The target is a DUF3828 domain-containing protein from Lysobacter.

Target sequence: MKRTLALIAAYALAAPAHAACLGETPLAAAQAWFRQHYTFWNEPTTTLGDAFAPPLLRLLEREQACKVEGVCAIDADPWLDAQDGEARDPEYFVEAEDVVRLRYRFVLDERMPTQSRELRLRFSGADRCWRAADLVGPDGRSLLRTLTSYYDE

Starting binder sequence: MRLRDLSDPEAKKDFRKFKRYMRYLDHNYSDFLYSEGYEELQEFYRERIRRDLEILEELYEKHPEFFDDSGIWEFFQRVREEFR

The two are predicted to dock like this:
Amino acid sequence: MKRTLALIAAYALAAPAHAACLGETPLAAAQAWFRQHYTFWNEPTTTLGDAFAPPLLRLLEREQACKVEGVCAIDADPWLDAQDGEARDPEYFVEAEDVVRLRYRFVLDERMPTQSRELRLRFSGADRCWRAADLVGPDGRSLLRTLTSYYDE
Amino acid sequence: MRLRDLSDPEAKKDFRKFKRYMRYLDHNYSDFLYSEGYEELQEFYRERIRRDLEILEELYEKHPEFFDDSGIWEFFQRVREEFR
């Protein structure tokens, strides 16, 4: 007599998971950053949580507080180093233990040819827990340095 | 010059505005050049450049010392002459 019991695992509805490490590898973290936190400079820092390293997270907290009251440090899309356009079809290349190079197609207008652009994502971490530490845009401008200069008066 | 070299809150506010519009000018000029051959888009960026220059000219009148960096000054002058 064969009894096939279908295991129906009734998972209790869990509270929304808080953000943990951004990824278990720099590559996974880079993909998560682009896919899940593209608008990180406009997101509530509570949603960024442990996905972002403390030095960067604290400066983003200051940036979010600044936006309530006026002119802020981040005034263009940091992925683009531009006010306009879109990053499409990202490709990821591990460049160092804690650095991923991101290449994308820049689209300014649908009527124009696209351009290839690159940026670098830096991570902080250990033991398969990697967090966003810096974004160095296509023009070579470090986001962390930009924020530090603006808020470190 | 750096933000921390300024003690007057109004001057700090103006310096942040100066840094912002210098970045805008740089971005809009780059996009103007990139859009060569697309007349409507080029005109859009030309209008943005003129707005940026108007604001930066006001800041120059008030704070000429913000422009003392030779690279900043040469870029500002070149774009201003081109879009006069």

All structures and binding outcomes here are computed predictions, untested by experiment.

Q: Is changing the binder's Y to K at position 24, N to E at 28 and S to F at 35 favourable for binding?

A: It is predicted to be highly unfavourable. All three sit in helix 1, where Y24 originally rests against target D75 and Q83 and the others make only glancing contact. The mutant cannot be placed reliably, so the cause is unclear. The starting binder remains the current lead.

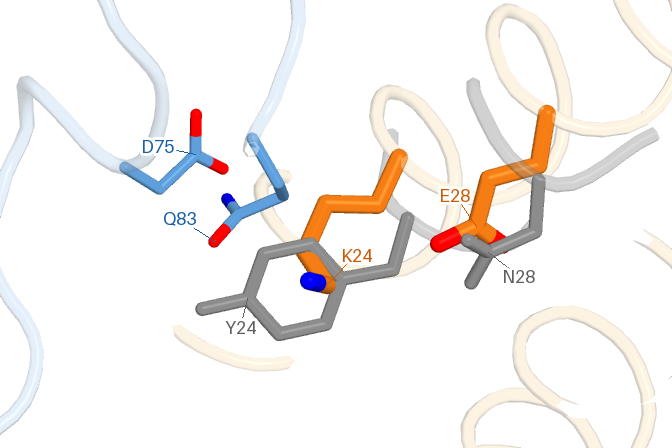
Y to K at 24 and N to E at 28 near target D75 and Q83, with old side chains gray, new ones orange and target residues blue. Here and below, any dashes link polar atoms that lie close in one sampled model; a bond that most other predictions lack is treated as absent in the text.

Q: Would you expect L to I at position 41 to destabilise the complex?

A: No, the complex is predicted to be stabilised. This helix 2 residue trades target L108 for R111 and M112 while keeping D109. Binder Y38 also reaches target P113, and binder E40 forms a salt bridge with target R111. Isoleucine's branching may fit this target loop better. The mutant becomes the current lead.

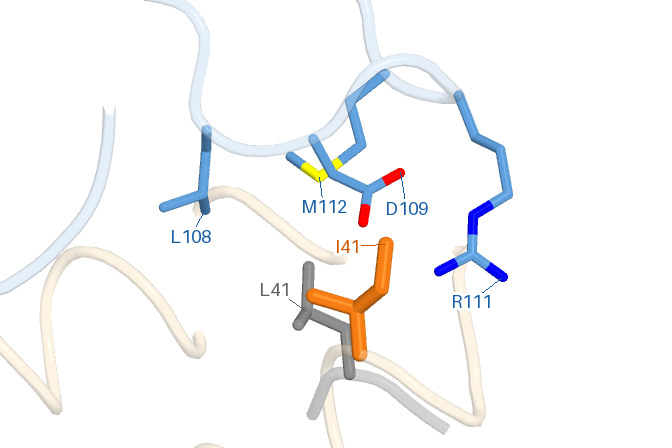
L to I at 41 beside target L108, D109, R111 and M112.

Q: What would you expect from R to K at position 23 and D to V at 31?

A: Expect much weaker binding. Lysine keeps the salt bridge to target D75 but leaves R141, and valine still touches target L108. Binder Y34 loses target F106. These modest differences do not clearly explain so large a drop.

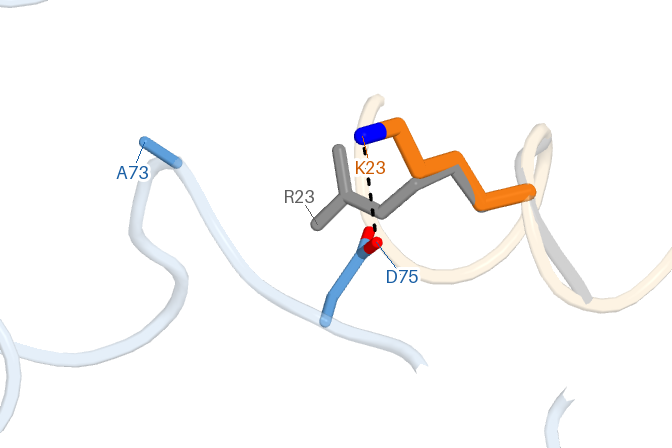
R to K at 23 near target A73 and D75, with the old binder overlaid on the new pose.

Q: Is the mutant with L to M at position 3, R to D at 20 and N to D at 28 a stronger binder?

A: No, it is predicted to be weaker. Position 3 loses target E153, position 20 loses target D75, and position 28 loses its hydrogen bond to target Q83. Added negative charge plausibly suits this acidic surface poorly.

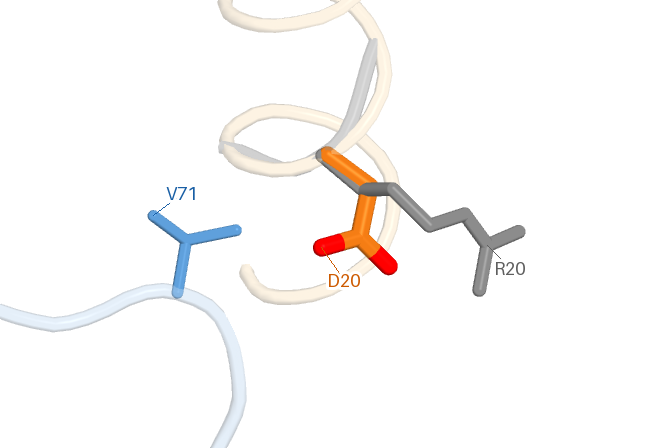
R to D at 20 near target V71, with the old binder overlaid on the new pose.

Q: Would S to E at position 30, D to N at 31 and E to D at 40 hurt the binder's grip?

A: No, predicted binding holds steady. Position 30 stays off the interface, and D40 preserves the salt bridge to target R111. N31 removes a negative charge near target D84, but the combination brings no net benefit and is not kept.

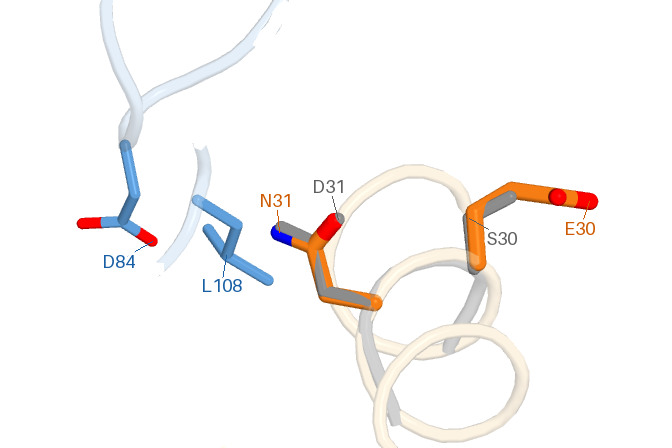
D to N at 31 and S to E at 30, with target D84 and L108.

Q: State whether Y to H at position 24, H to I at 27 and Y to L at 34 are together favourable or unfavourable.

A: Neither; the prediction looks neutral. Positions 27 and 34 give up hydrogen bonds to the target backbone, and L34 misses target F106. Perhaps in compensation, binder H24 and R48 hydrogen-bond to target Q83, and binder R23 pairs with target D81. The current lead stands.

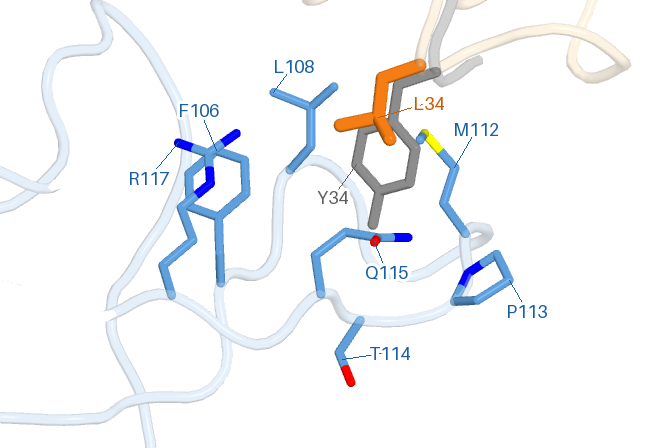
Y to L at 34 among target F106, L108, M112, P113 and Q115.

Q: Would you expect K to I at position 17, H to I at 27 and D to N at 31 to destabilise the complex?

A: No, the modelled complex is more stable. I17 grazes target V71, I27 rests on target A82, and N31 may relieve repulsion from target D84. Binder R23 again pairs with target D81, and binder R48 bonds to target Q83. The changes at 27 and 31 each appeared in neutral mutants, so credit cannot be assigned. All three enter the current lead.

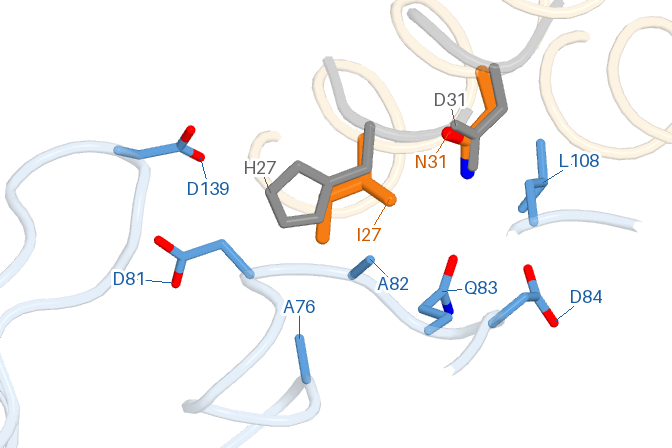
H to I at 27 and D to N at 31 near target D81, A82, D84 and L108.

Q: What would you expect from R to A at position 20?

A: Expect weaker binding. From helix 1, arginine lies along target V71 and D75 and hydrogen-bonds to the backbone of C72. Alanine hardly reaches them, and binder Y24 and R48 lose hydrogen bonds too. This lone change suggests that the long side chain helps seat the helix.

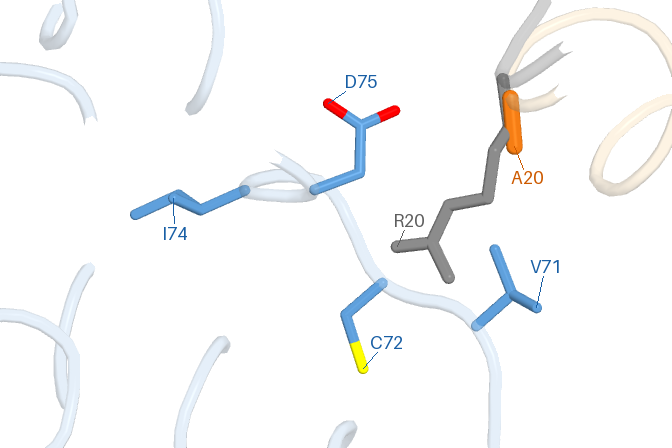
R to A at 20 beside target V71, C72 and D75.

Q: Is the mutant with Y to M at position 24, Y to W at 38 and Y to G at 45 a stronger binder?

A: No, it is predicted to be far weaker. W38, in the binder's loop, retains target M112 and P113. However, M24 loses the hydrogen bond to target D75's backbone, and G45 abandons target D84 and L108. Glycine may also loosen helix 2.

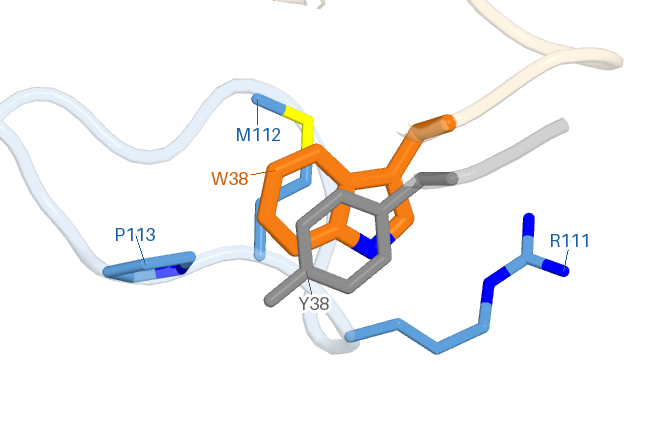
Y to W at 38 beside target R111, M112 and P113.

Q: Would R to F at position 23, I to L at 27 and I to R at 41 hurt the binder's grip?

A: Yes, predicted binding weakens sharply. F23 cannot replace arginine's salt bridges to target D75 and D81, although L27 still meets target A82. R41 pairs with target D109 but leaves R111 and M112, and binder E40 loses its salt bridge. Losses at either site could be responsible.

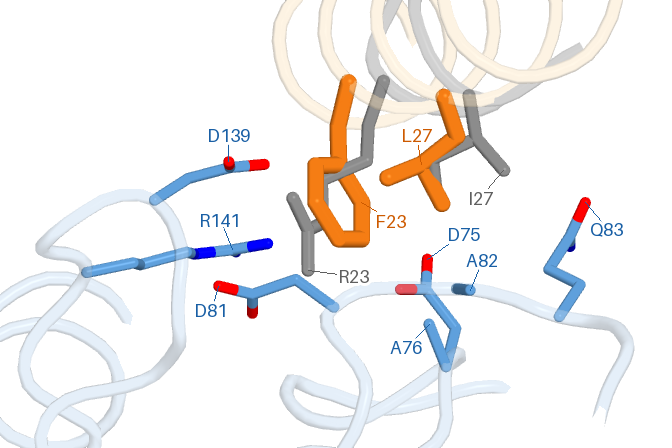
R to F at 23 and I to L at 27 near target D75, D81, A82 and R141.

Q: State whether L to M at position 3 is favourable or unfavourable.

A: Neither; it is predicted to be neutral. Leucine in this binder loop only brushes target Y150, and methionine makes no lasting contact, so little seems to be at stake. The change is not kept.

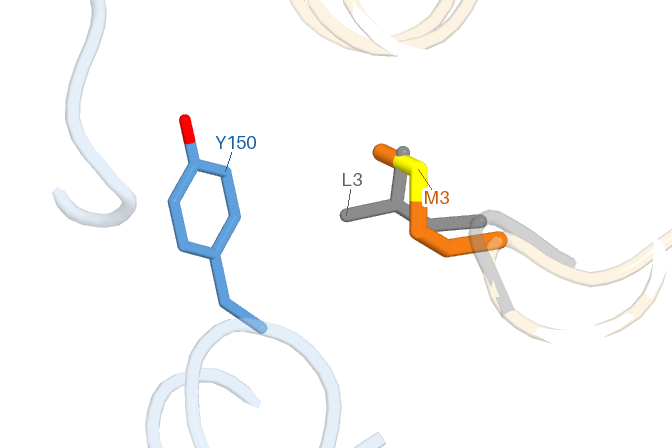
L to M at 3, with target Y150.

Q: Would you expect K to M at position 19 and Y to E at 29 to destabilise the complex?

A: No, stabilisation is predicted. Where lysine had no stable partner, M19 settles against target Y150, and binder R16 gains target V71. Methionine against an aromatic ring is a plausible cause, though position 29, off the interface before and after, could contribute indirectly. Both changes join the current lead.

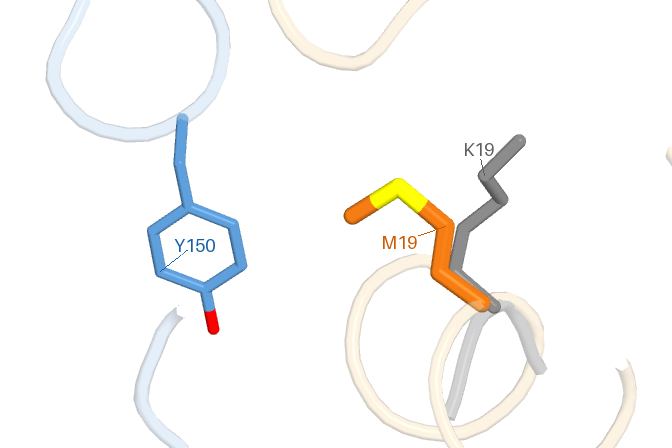
K to M at 19 beside target Y150.

Q: What would you expect from I to V at position 27, Y to Q at 34 and I to V at 41?

A: Expect far weaker binding. Q34 hydrogen-bonds to target Q115 but gives up tyrosine's contacts with F106, L108, M112 and P113. The valines at 27 and 41 lose target D81 and R111, respectively. Since leucine was tolerated at 34 in another combination, lost hydrophobic contact may matter more than the ring itself.

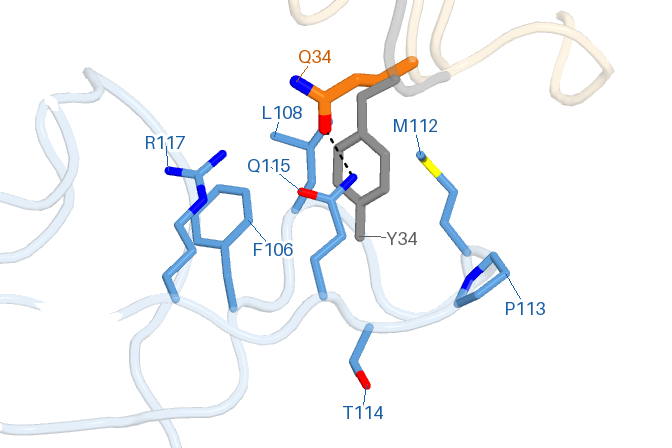
Y to Q at 34 among target F106, L108, M112 and Q115.

Q: Is the mutant with Y to K at position 24 a stronger binder?

A: No, its predicted binding is much weaker. Lysine gains a salt bridge to target D75 but loses the bond to that residue's backbone and the contact with target Q83. Binder R20 also releases target C72. Charge pairing apparently cannot replace a ring here, whether tyrosine's or histidine's.

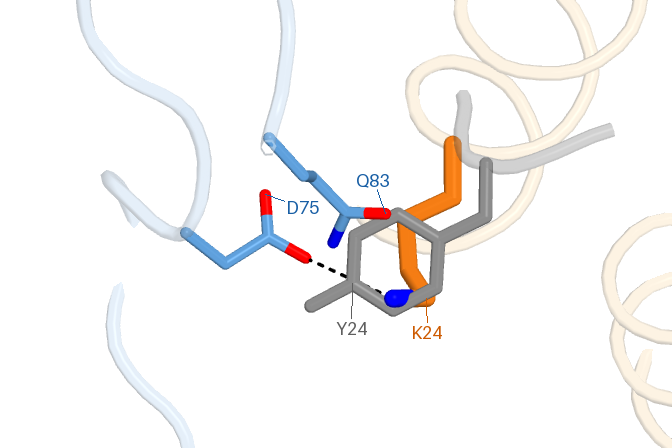
Y to K at 24 beside target D75 and Q83.

Q: Would R to Y at position 16 and R to K at 20 hurt the binder's grip?

A: Yes, modelled binding falls steeply. Y16 gains a hydrogen bond to target Y150's backbone, but both positions lose target V71, K20 misses target C72, and binder M19 leaves target Y150. Keeping a positive charge at 20 does not preserve arginine's contacts in this mutant.

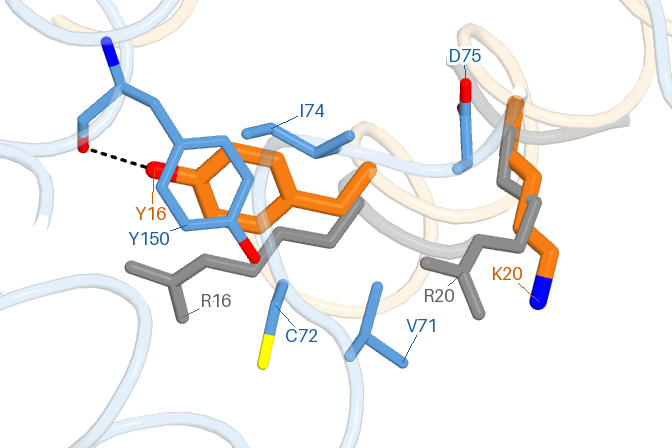
R to K at 20 and R to Y at 16 near target V71, C72, D75 and Y150.

Q: State whether M to Y at position 19 with N to W at 31 is favourable or unfavourable.

A: Strongly unfavourable, by prediction. Position 19 loses target Y150. W31 adds contacts with target A82 and F106, while binder Y34 loses F106, suggesting that the bulky tryptophan competes with its neighbour.

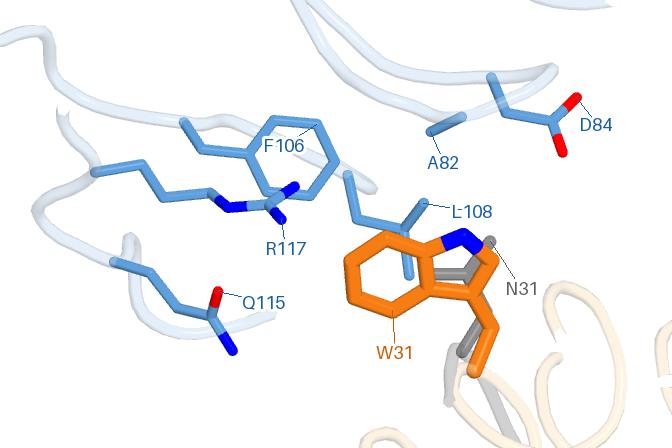
N to W at 31 among target A82, D84, F106 and L108.

Q: Would you expect R to E at position 20, Y to A at 24 and I to T at 27 to destabilise the complex?

A: Yes, severe destabilisation is predicted. E20 and A24 lose the hydrogen bonds to the target backbone at C72 and D75, and T27 no longer reaches target D81. This agrees with the earlier single changes at 20 and 24.

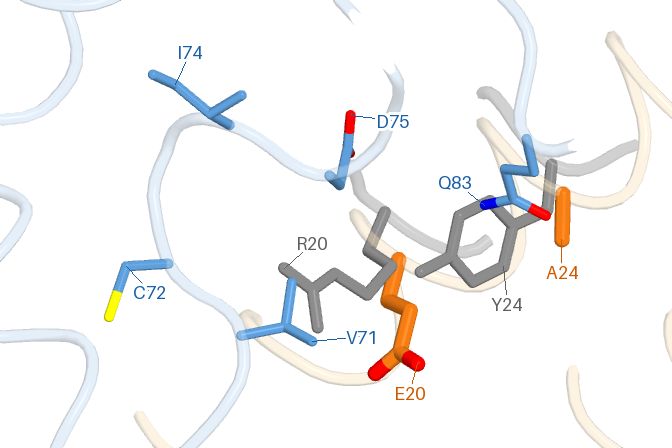
R to E at 20 and Y to A at 24 near target V71, C72, D75 and Q83.

Q: What would you expect from I to M at position 27?

A: Expect roughly unchanged binding. Methionine keeps target D81 and A82 and adds A76, so either nonpolar side chain seems adequate. The current lead retains isoleucine.

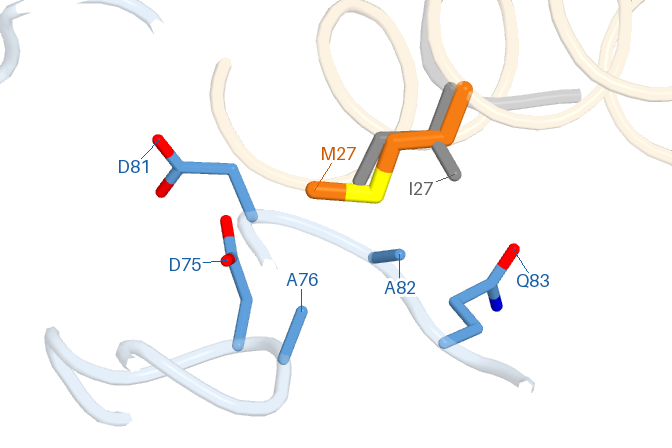
I to M at 27 beside target A76, D81 and A82.

Q: Is the mutant with R to V at position 16, M to V at 19 and R to E at 20 a stronger binder?

A: No, it is computed to be weaker. The binder shifts, with E20 pairing with target R141 and V16 touching target S149 and Y150. V19 loses contact, binder R23 loses target D75, and binder Y34 loses target F106. The new contacts apparently fall short of replacing the old.

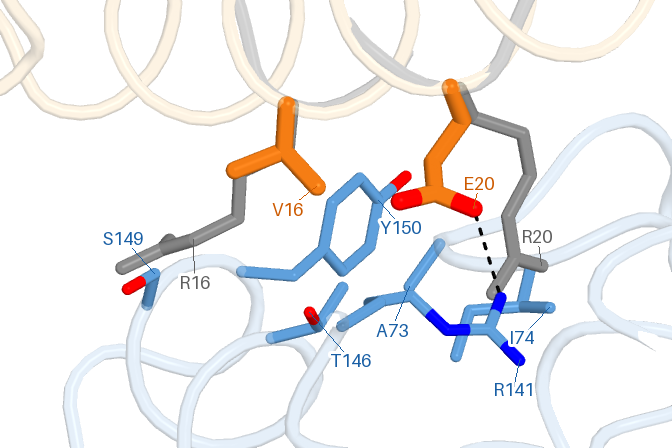
R to E at 20 and R to V at 16 near target R141, S149 and Y150, with the old binder overlaid on the new pose.

The best design overall carries K to I at position 17, K to M at 19, H to I at 27, Y to E at 29, D to N at 31 and L to I at 41. It is predicted to bind far better than the starting binder, with a confidently modelled interface.

Final binder sequence: MRLRDLSDPEAKKDFRIFMRYMRYLDINESNFLYSEGYEEIQEFYRERIRRDLEILEELYEKHPEFFDDSGIWEFFQRVREEFR

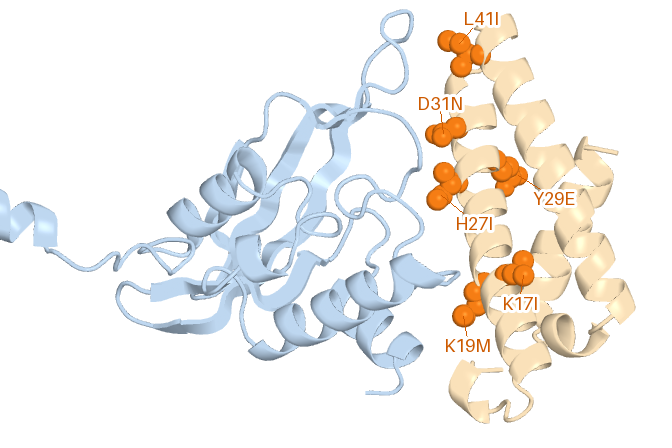
The final complex, with the target pale blue, the binder pale orange and side chains that differ from the start as orange spheres.

Against this target's acidic loops, the predictions favour arginines at binder positions 20 and 23, a hydrogen-bonding ring at 24, isoleucine or methionine at 27 and a modest, neutral asparagine at 31. Nearby, binder R16 and M19 cover target Y150.

Along the target stretch from F106 to Q115, they favour a sizeable hydrophobic side chain at binder position 34 and isoleucine at 41, supported by Y38 and an acid at 40. Binder Y45 and R48 hold target D84. Single changes support the preferences at 20, 24, 27 and 41; the rest are inferred from contacts and combined changes.

The predictions argue against small or acidic residues at 20, lysine at 24, and combinations that remove R23 or Y45, crowd position 31 or put glutamine at 34. A new salt bridge is no assurance of better predicted binding when it costs close packing and backbone hydrogen bonds.